# Antibody Fv design against an Acidilobus PPC domain protein

The target is a PPC domain-containing protein from Acidilobus: MRAVEVSLSPSSLIIARLHPGEELLESVRQLSRKYSISGGLIVAIGGLKHLEVGVYKQGKYDVQSFDAGEGETIELTSAVGSLALDETGAPSPHIHVTAALPDHQPVSGHLLKGVVSPLAEVFIVSASGTLRRLMDQSIGLPALTL

Starting Fv, with heavy chain (HC) and light chain (LC) each numbered sequentially: VH: EVQLVESGGGLVQPKGSLKLSCAASGFKFFFNTMNWVRQAPGKGLEWVARIYNIFDSYVTYYADSVKDRFTISRDDSQSMLYLQMNNLKTEDTAMYYCVRSSFGYWGQGTSVTVSS VL: DIQMTQSPASLSASVGETVTITCRASGNINDYFAWFQQKQGKSPQLLVYNADSLADGVPSRFSGSGSGTQYSLKINSLQPEDFGSYYCQHAAEYGSTFGGGTKLEIK

Here is the predicted structure of the unmutated complex.
């Protein structure tokens, strides 16, 4: 186990309401840039018109897409993730979701795309300092560098 | 062991086209942002293009010198990186390197010569 | 766009000497900064990342330092295998920028 203790930033909670057509990951990246968030916890709930999720399978992500029809929504019941910066300083959100399709069937996975409709609420708890997500050679994938 | 092997270089006339390939092995390619970097004979290094991974929606960026002429792409199922080069100019003559982000792993390069 | 001004363009030194190569950025790059070595006829090799972290397998006689807009690579006790070209690099989301290079030659 690797762990670090960090302080919260002075403005430690960022709250955003996303509008129809906005995309959840890109909105988190924009919030990271706008508020200079270099590390933190992401939580979101809301409704989606379009959802793409993946699971790791045999060396790649097995991606599934879901669309809500007219008058329907995909209920984003939870989105939880971490925000860090990559080796270039770019925002690197890592978010997993659970959602309910219009027929209440659950879907979940690594968030690849979430198009909001009718709205979503995003909360970011901002840490002081910089968290990075870099390649970890021992496991062969980008990881929080602690 | 990490390996990046470029191919597809050669001699081409101005305004011609060429497609470079890079075969990757020894690491989980789909997790990695990939780059092309070039070096003209006797000159320094010049970054050319970048393609992010699936988690950043495969977003691409290009150096101004190649924008609208070059297209970077990838095939994660085959662990391949590509550079489609169109409307080539003599100043595109260089060794082209396939580079994994954080720039710790570079291929050996493939040579492109643009001359009449 | 961030521009990287690397100096000197060339440098002659004897084995055992200590040399310093510098890079100046046109704006603050927050240590998203690296150094590379390129030997004649070979691909570049990463020496230093995050301004001051040595890449795996790089001898401890190499060190990086600096912050903000000023960065340096120091080579203590220069060895014959150290001559070649050196490049600094700034990385950003939208791309990367290399310095013009420094050719290190043995006297």
């Amino acid at each position: 186990m690797r762990a670090v203790e960090v302080s919260l930033s002075p403005s430690s909670l960022i709250i955003a309401r996303l509008h129809p057509g906005e995309e959840l990951l890109e909105s988190v990246r924009q919030l990271s840039r706008k508020y200079s968030i270099s590390g933190g916890l992401i939580v979101a709930i809301g409704g989606l018109k379009h959802l793409e999720v993946g699971v790791y399978k045999q060396g790649k992500y097995d991606v599934q897409s879901f669309d809500a029809g007219e008058g329907e929504t995909i209920e984003l019941t939870s989105a939880v993730g971490s925000l860090a910066l990559d080796e270039t300083g770019a925002p690197s959100p890592h978010i997993h979701v659970t959602a309910a399709l219009p027929d209440h069937q659950p879907v979940s996975g690594h968030l690849l795309k979430g198009v909001v409709s009718p709205l979503a609420e995003v909360f970011i708890v901002s840490a002081s300092g910089t968290l990075r997500r870099l390649m970890d050679q021992s496991i062969g994938l980008p990881a929080l560098t602690l | 062991e990490v390996q990046l092997v470029e191919s597809g270089g050669g001699l081409v006339q101005p305004k011609g086209s060429l497609k470079l390939s890079c075969a990757a092995s020894g690491f989980k390619f789909f997790f990695n942002t990939m780059n092309w970097v070039r070096q003209a004979p006797g000159k320094g290094l010049e970054w050319v293009a970048r393609i992010y991974n699936i988690f950043d929606s495969y977003v691409t960026y290009y150096a101004d010198s190649v924008k609208d002429r070059f297209t970077i792409s990838r095939d994660d199922s085959q662990s391949m990186l590509y550079l489609q080069m169109n409307n080539l100019k003599t100043e595109d003559t260089a060794m082209y390197y396939c580079v994994r982000s954080s720039f710790g792993y570079w291929g050996q390069g493939t040579s492109v010569t643009v001359s009449s | 766009d961030i521009q990287m001004t690397q100096s000197p363009a060339s440098l002659s030194a004897s084995v055992g000497e200590t040399v310093t190569i510098t890079c100046r950025a046109s704006g603050n790059i927050n240590d998203y900064f690296a150094w590379f070595q390129q030997k004649q006829g070979k691909s570049p090799q990463l020496l230093v990342y995050n301004a001051d972290s040595l890449a795996d397998g790089v001898p401890s006689r190499f060190s990086g330092s600096g912050s903000g807009t000023q960065y340096s690579l120091k080579i203590n006790s220069l060895q014959p295998e150290d001559f070649g070209s050196y490049y600094c690099q700034h990385a950003a989301e939208y791309g990367s920028t290399f310095g013009g290079g420094t050719k290190l030659e043995i006297k």

All structures and outcomes here come from computational prediction, not from experiment.

## HC residues near target Glu87, Thr88 and Leu112

The first candidate mutates HC arginine 50 to glutamine in CDR-H2 and ranks about level with the start. The arginine only grazes target Thr88, and glutamine makes no lasting contact. Elsewhere, HC Lys28 gains a hydrogen bond to the backbone of target Ile139 and LC Tyr32 meets target Glu87, while LC Ala91 leaves target Thr88. These shifts may offset one another. The starting design remains the incumbent.

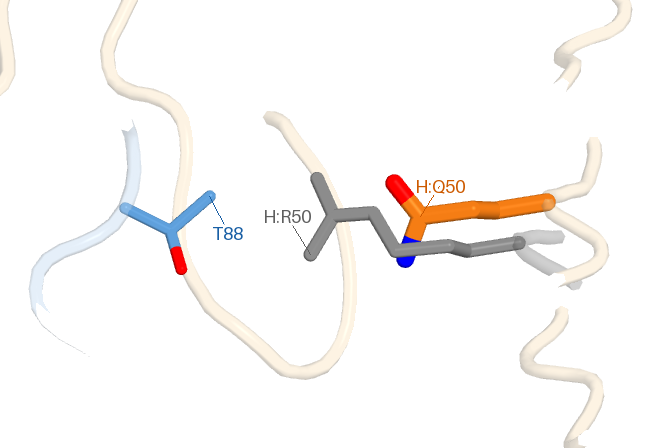
HC arginine 50 (gray) to glutamine (orange), with target Thr88 in blue. Each close-up shows one of several predicted models, with close polar atoms joined by dashes; the text goes by what most predictions agree on, which may be fewer bonds.

With HC serine 57 to methionine in CDR-H2 and HC serine 102 to histidine in CDR-H3, computed binding goes down. Ser57 lightly touches target Leu112, as Ser102 does target Glu87. The mutant cannot be placed reliably on the target, so crowding by the larger side chains is only a guess.

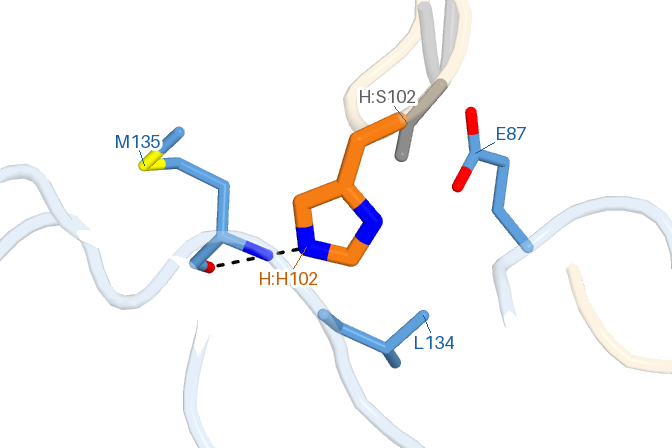
HC serine 102 to histidine, with target Glu87, Leu134 and Met135.

## The LC loops around target Arg33 and Thr88

Combining LC alanine 91 to proline and LC glutamate 93 to leucine, both in CDR-L3, is predicted to impair binding. In the incumbent, Ala91 rests against target Thr88, while Glu93 forms a salt bridge with target Arg33 and contacts target Ala90. The new contacts are uncertain. Leucine cannot pair with a charge and proline restricts the backbone, so either could be responsible.

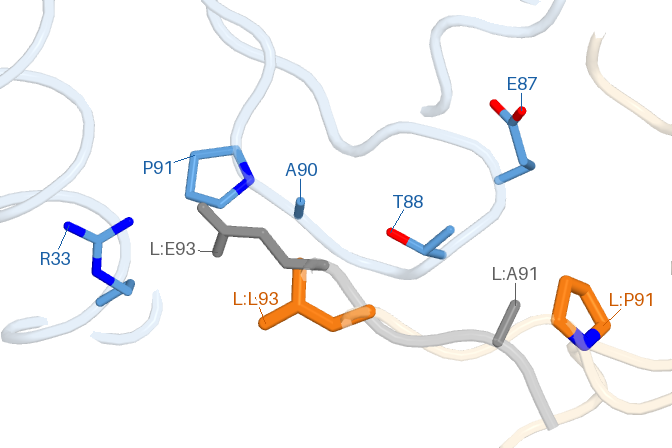
LC alanine 91 to proline and glutamate 93 to leucine, with target Arg33, Thr88 and Ala90.

The candidate carrying LC tyrosine 32 to alanine in CDR-L1 ranks worse. The tyrosine lies against target Thr88, Gly89 and Arg132, and no dependable complex emerges without it. A methyl group probably cannot cover the surface that the ring spans.

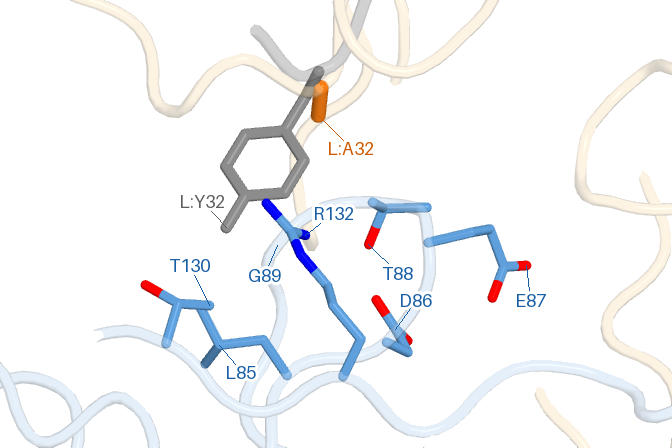
LC tyrosine 32 to alanine, with target Thr88, Gly89 and Arg132.

Pairing LC tyrosine 32 to arginine with LC glutamate 93 to aspartate gives an Fv predicted to bind more weakly. Its placement is unresolved. Arginine would bring a positive charge near target Arg132, while aspartate keeps the negative charge but may be too short to reach target Arg33 comfortably.

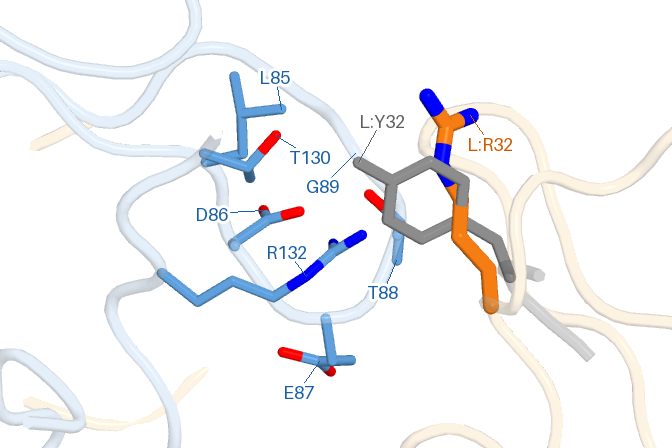
LC tyrosine 32 to arginine, with target Glu87, Thr88 and Arg132.

Next, HC phenylalanine 30 to threonine in CDR-H1 accompanies LC glutamate 93 to leucine, and the candidate ranks worse. Phe30 sits against target Tyr56 and Tyr61, an aromatic patch that small, polar threonine would cover poorly. Leucine again rules out the salt bridge. With no trustworthy structure and two mutations, the costs cannot be separated. The starting design is still the incumbent.

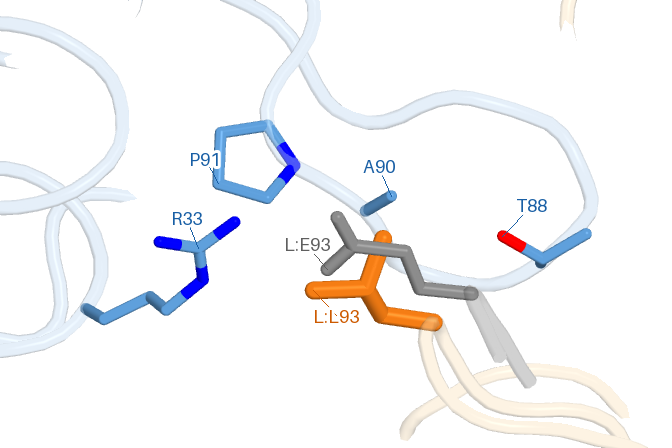
LC glutamate 93 to leucine, with target Arg33, Thr88 and Ala90.

## CDR-H3 and CDR-H1, from target Glu87 to Pro142

Mutating HC serine 101 to threonine in CDR-H3 is predicted to improve binding greatly. Serine hydrogen-bonds to target Glu87, whereas threonine, with its extra methyl group, nestles against that residue. New hydrogen bonds link HC Tyr52 to target Thr88 and HC Lys28 to the backbone of target Ile139. Meanwhile, LC Asn50 loses its hydrogen bond to target Arg132, and HC Asp56 approaches the like-charged target Asp86.

The branched side chain may settle the Fv into a better overall fit. The Lys28 bond alone seems insufficient, since it also appears with HC Gln50 without net benefit. This candidate becomes the incumbent.

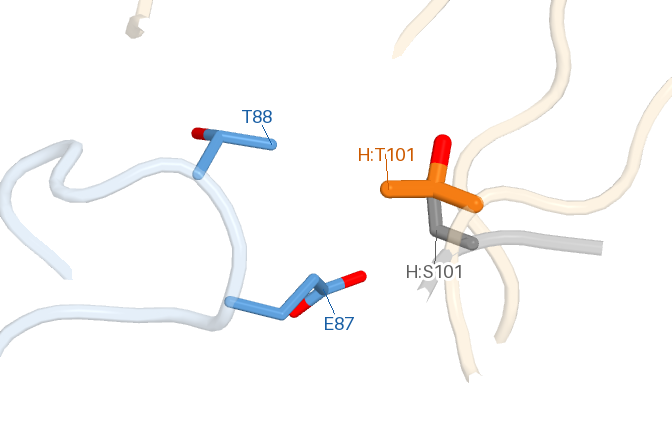
HC serine 101 to threonine, with target Glu87 and Thr88.

Changing HC asparagine 32 to aspartate in CDR-H1 leaves computed binding essentially unchanged. Both side chains merely brush target Met135, which may explain why the added charge matters little. Asparagine stays.

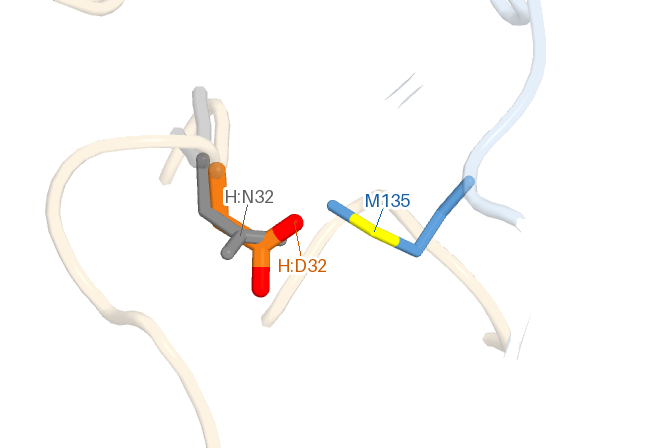
HC asparagine 32 to aspartate, with target Met135.

With HC phenylalanine 31 to tyrosine in CDR-H1 and LC alanine 92 to serine in CDR-L3, computed binding goes up. Either ring at HC 31 lies against the nonpolar target residues Leu141 and Pro142, and either side chain at LC 92 just skims target Thr88. Each mutation adds a hydroxyl, but the unchanged contacts do not explain the gain. Both pass into the new incumbent.

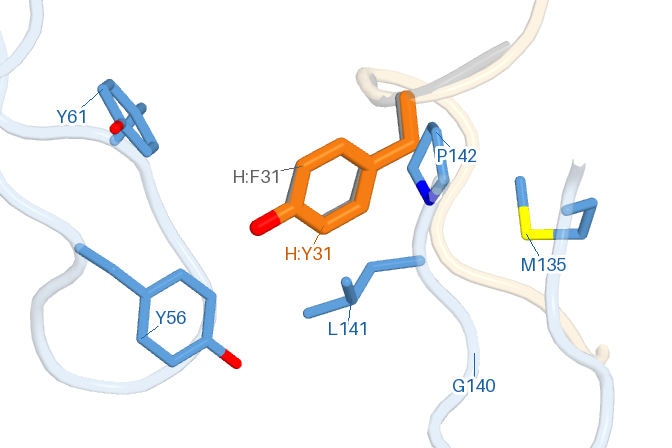
HC phenylalanine 31 to tyrosine, with target Leu141 and Pro142.

A candidate combining HC tyrosine 31 to tryptophan and HC arginine 50 to tyrosine ranks far worse. In the incumbent, Tyr31 covers target Leu141 and Pro142, and Arg50 now presses against target Thr88. The mutant has no convincing bound arrangement. The larger indole may not fit, or a rigid ring may be a poor substitute for flexible arginine.

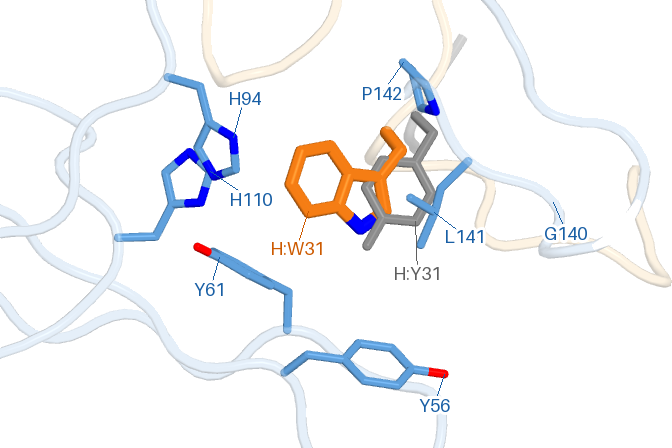
HC tyrosine 31 to tryptophan, with target Tyr61, Leu141 and Pro142.

## CDR-H2 and CDR-H3, around target Arg29, Leu112 and Met135

Together, HC phenylalanine 55 to tyrosine in CDR-H2 and HC arginine 100 to leucine in CDR-H3 are predicted to impair binding severely. Phe55 sits among target Tyr61, His110 and Leu112 and makes a backbone hydrogen bond to target Arg29. Arg100 has no consistent target contact. The mutant's geometry is uncertain: a hydroxyl could be costly to bury at position 55, or Arg100 could be supporting the shape of its loop.

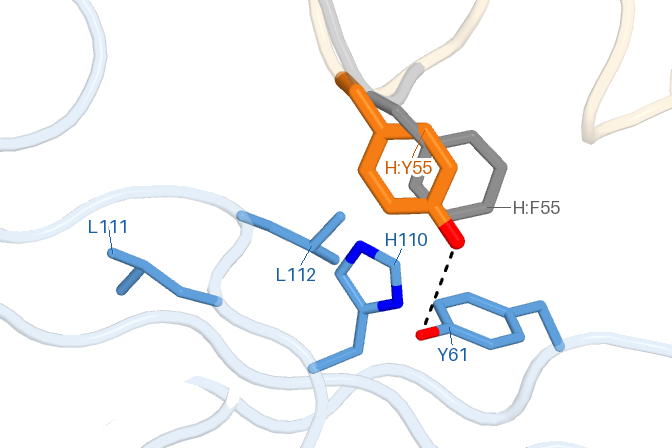
HC phenylalanine 55 to tyrosine, with target Tyr61, His110 and Leu112.

With HC phenylalanine 55 to valine and HC threonine 101 to alanine, computed binding goes down sharply. The model again fails to settle on a complex. Both side chains shrink, so the likely cost is lost packing, whether at the target patch around Leu112, at target Glu87, or at both.

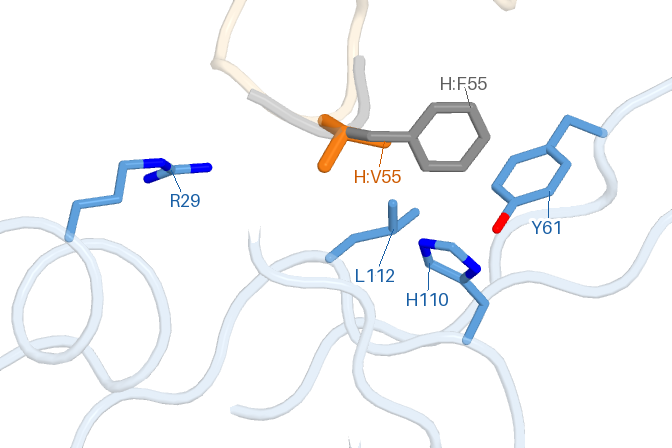
HC phenylalanine 55 to valine, with target Arg29, Tyr61, His110 and Leu112.

The candidate with HC isoleucine 54 to leucine and HC aspartate 56 to serine, both in CDR-H2, is predicted to bind more tightly. Leucine keeps isoleucine's contact with target Leu112. Serine gives up the salt bridge to target Arg29, which it scarcely reaches, but also removes the negative charge beside target Asp86. Relief of that repulsion may outweigh the lost bridge, or leucine may simply fit better. Both mutations join the incumbent.

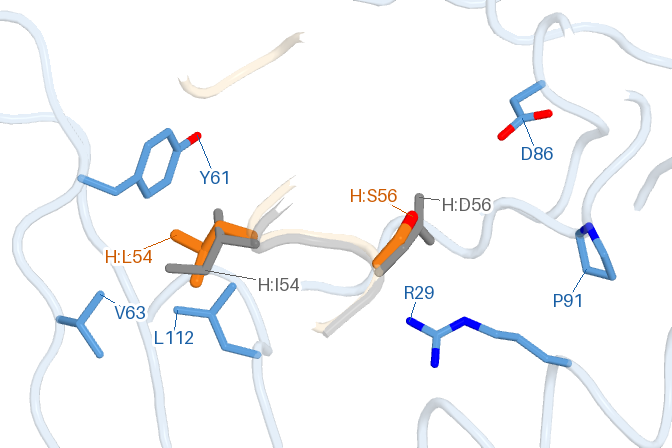
HC isoleucine 54 to leucine and aspartate 56 to serine, with target Arg29, Asp86 and Leu112.

Adding HC phenylalanine 103 to histidine in CDR-H3 and LC aspartate 52 to asparagine in CDR-L2 leaves the ranking about the same. Histidine lies against target Met135 and Gln137 as phenylalanine does, suggesting that either ring serves. Neither residue at LC 52 engages the target steadily. The incumbent stands.

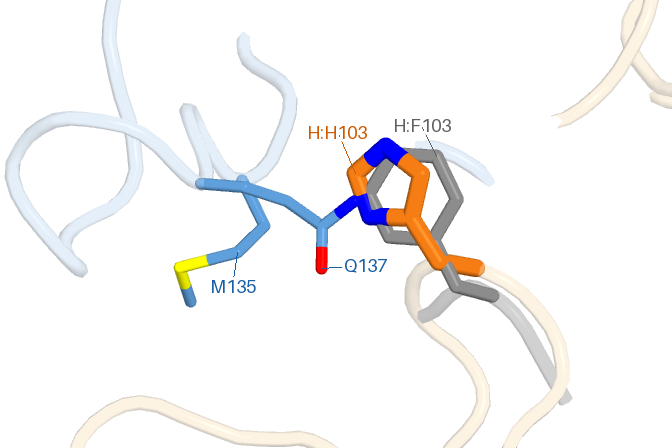
HC phenylalanine 103 to histidine, with target Met135 and Gln137.

## The whole interface

The best design carries HC Tyr31, Leu54, Ser56 and Thr101 with LC Ser92. It ranks far better than the start, and its interface is predicted with moderate confidence.

Final sequence: VH: EVQLVESGGGLVQPKGSLKLSCAASGFKFFYNTMNWVRQAPGKGLEWVARIYNLFSSYVTYYADSVKDRFTISRDDSQSMLYLQMNNLKTEDTAMYYCVRTSFGYWGQGTSVTVSS VL: DIQMTQSPASLSASVGETVTITCRASGNINDYFAWFQQKQGKSPQLLVYNADSLADGVPSRFSGSGSGTQYSLKINSLQPEDFGSYYCQHASEYGSTFGGGTKLEIK

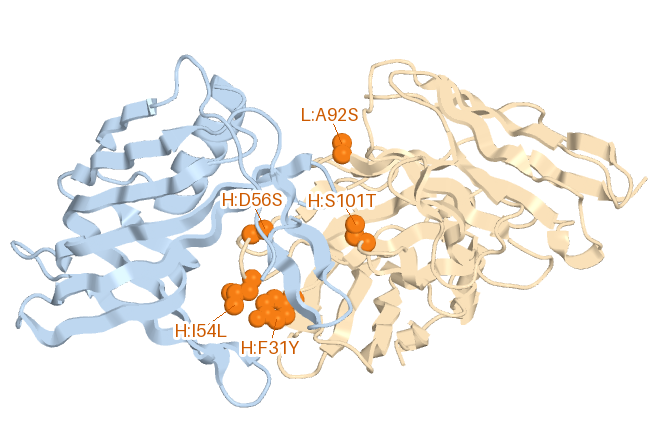
The final complex, with the target pale blue, the Fv pale orange and side chains that differ from the start as orange spheres.

The predictions favor an interface built on rings: HC Phe30 against target Tyr56, Gly59 and Tyr61; HC Tyr31 against target Leu141 and Pro142; HC Phe55, beside aliphatic Leu54, at target Leu112; and a ring at HC 103 by target Met135. Around the target's Glu87 and Thr88 loop, they favor small, branched HC Thr101 and aromatic LC Tyr32, the two choices supported by single mutations. HC Tyr52 and Ser102 supply hydrogen bonds there, and acidic LC Glu93 pairs with target Arg33.

Paired mutations argue more tentatively for a small neutral residue at HC 56, and against replacing HC Phe55 or LC Glu93, shrinking HC Phe30, or adding bulk at HC 31, 57 or 102. A salt bridge need not be worth keeping when it also brings like charges together.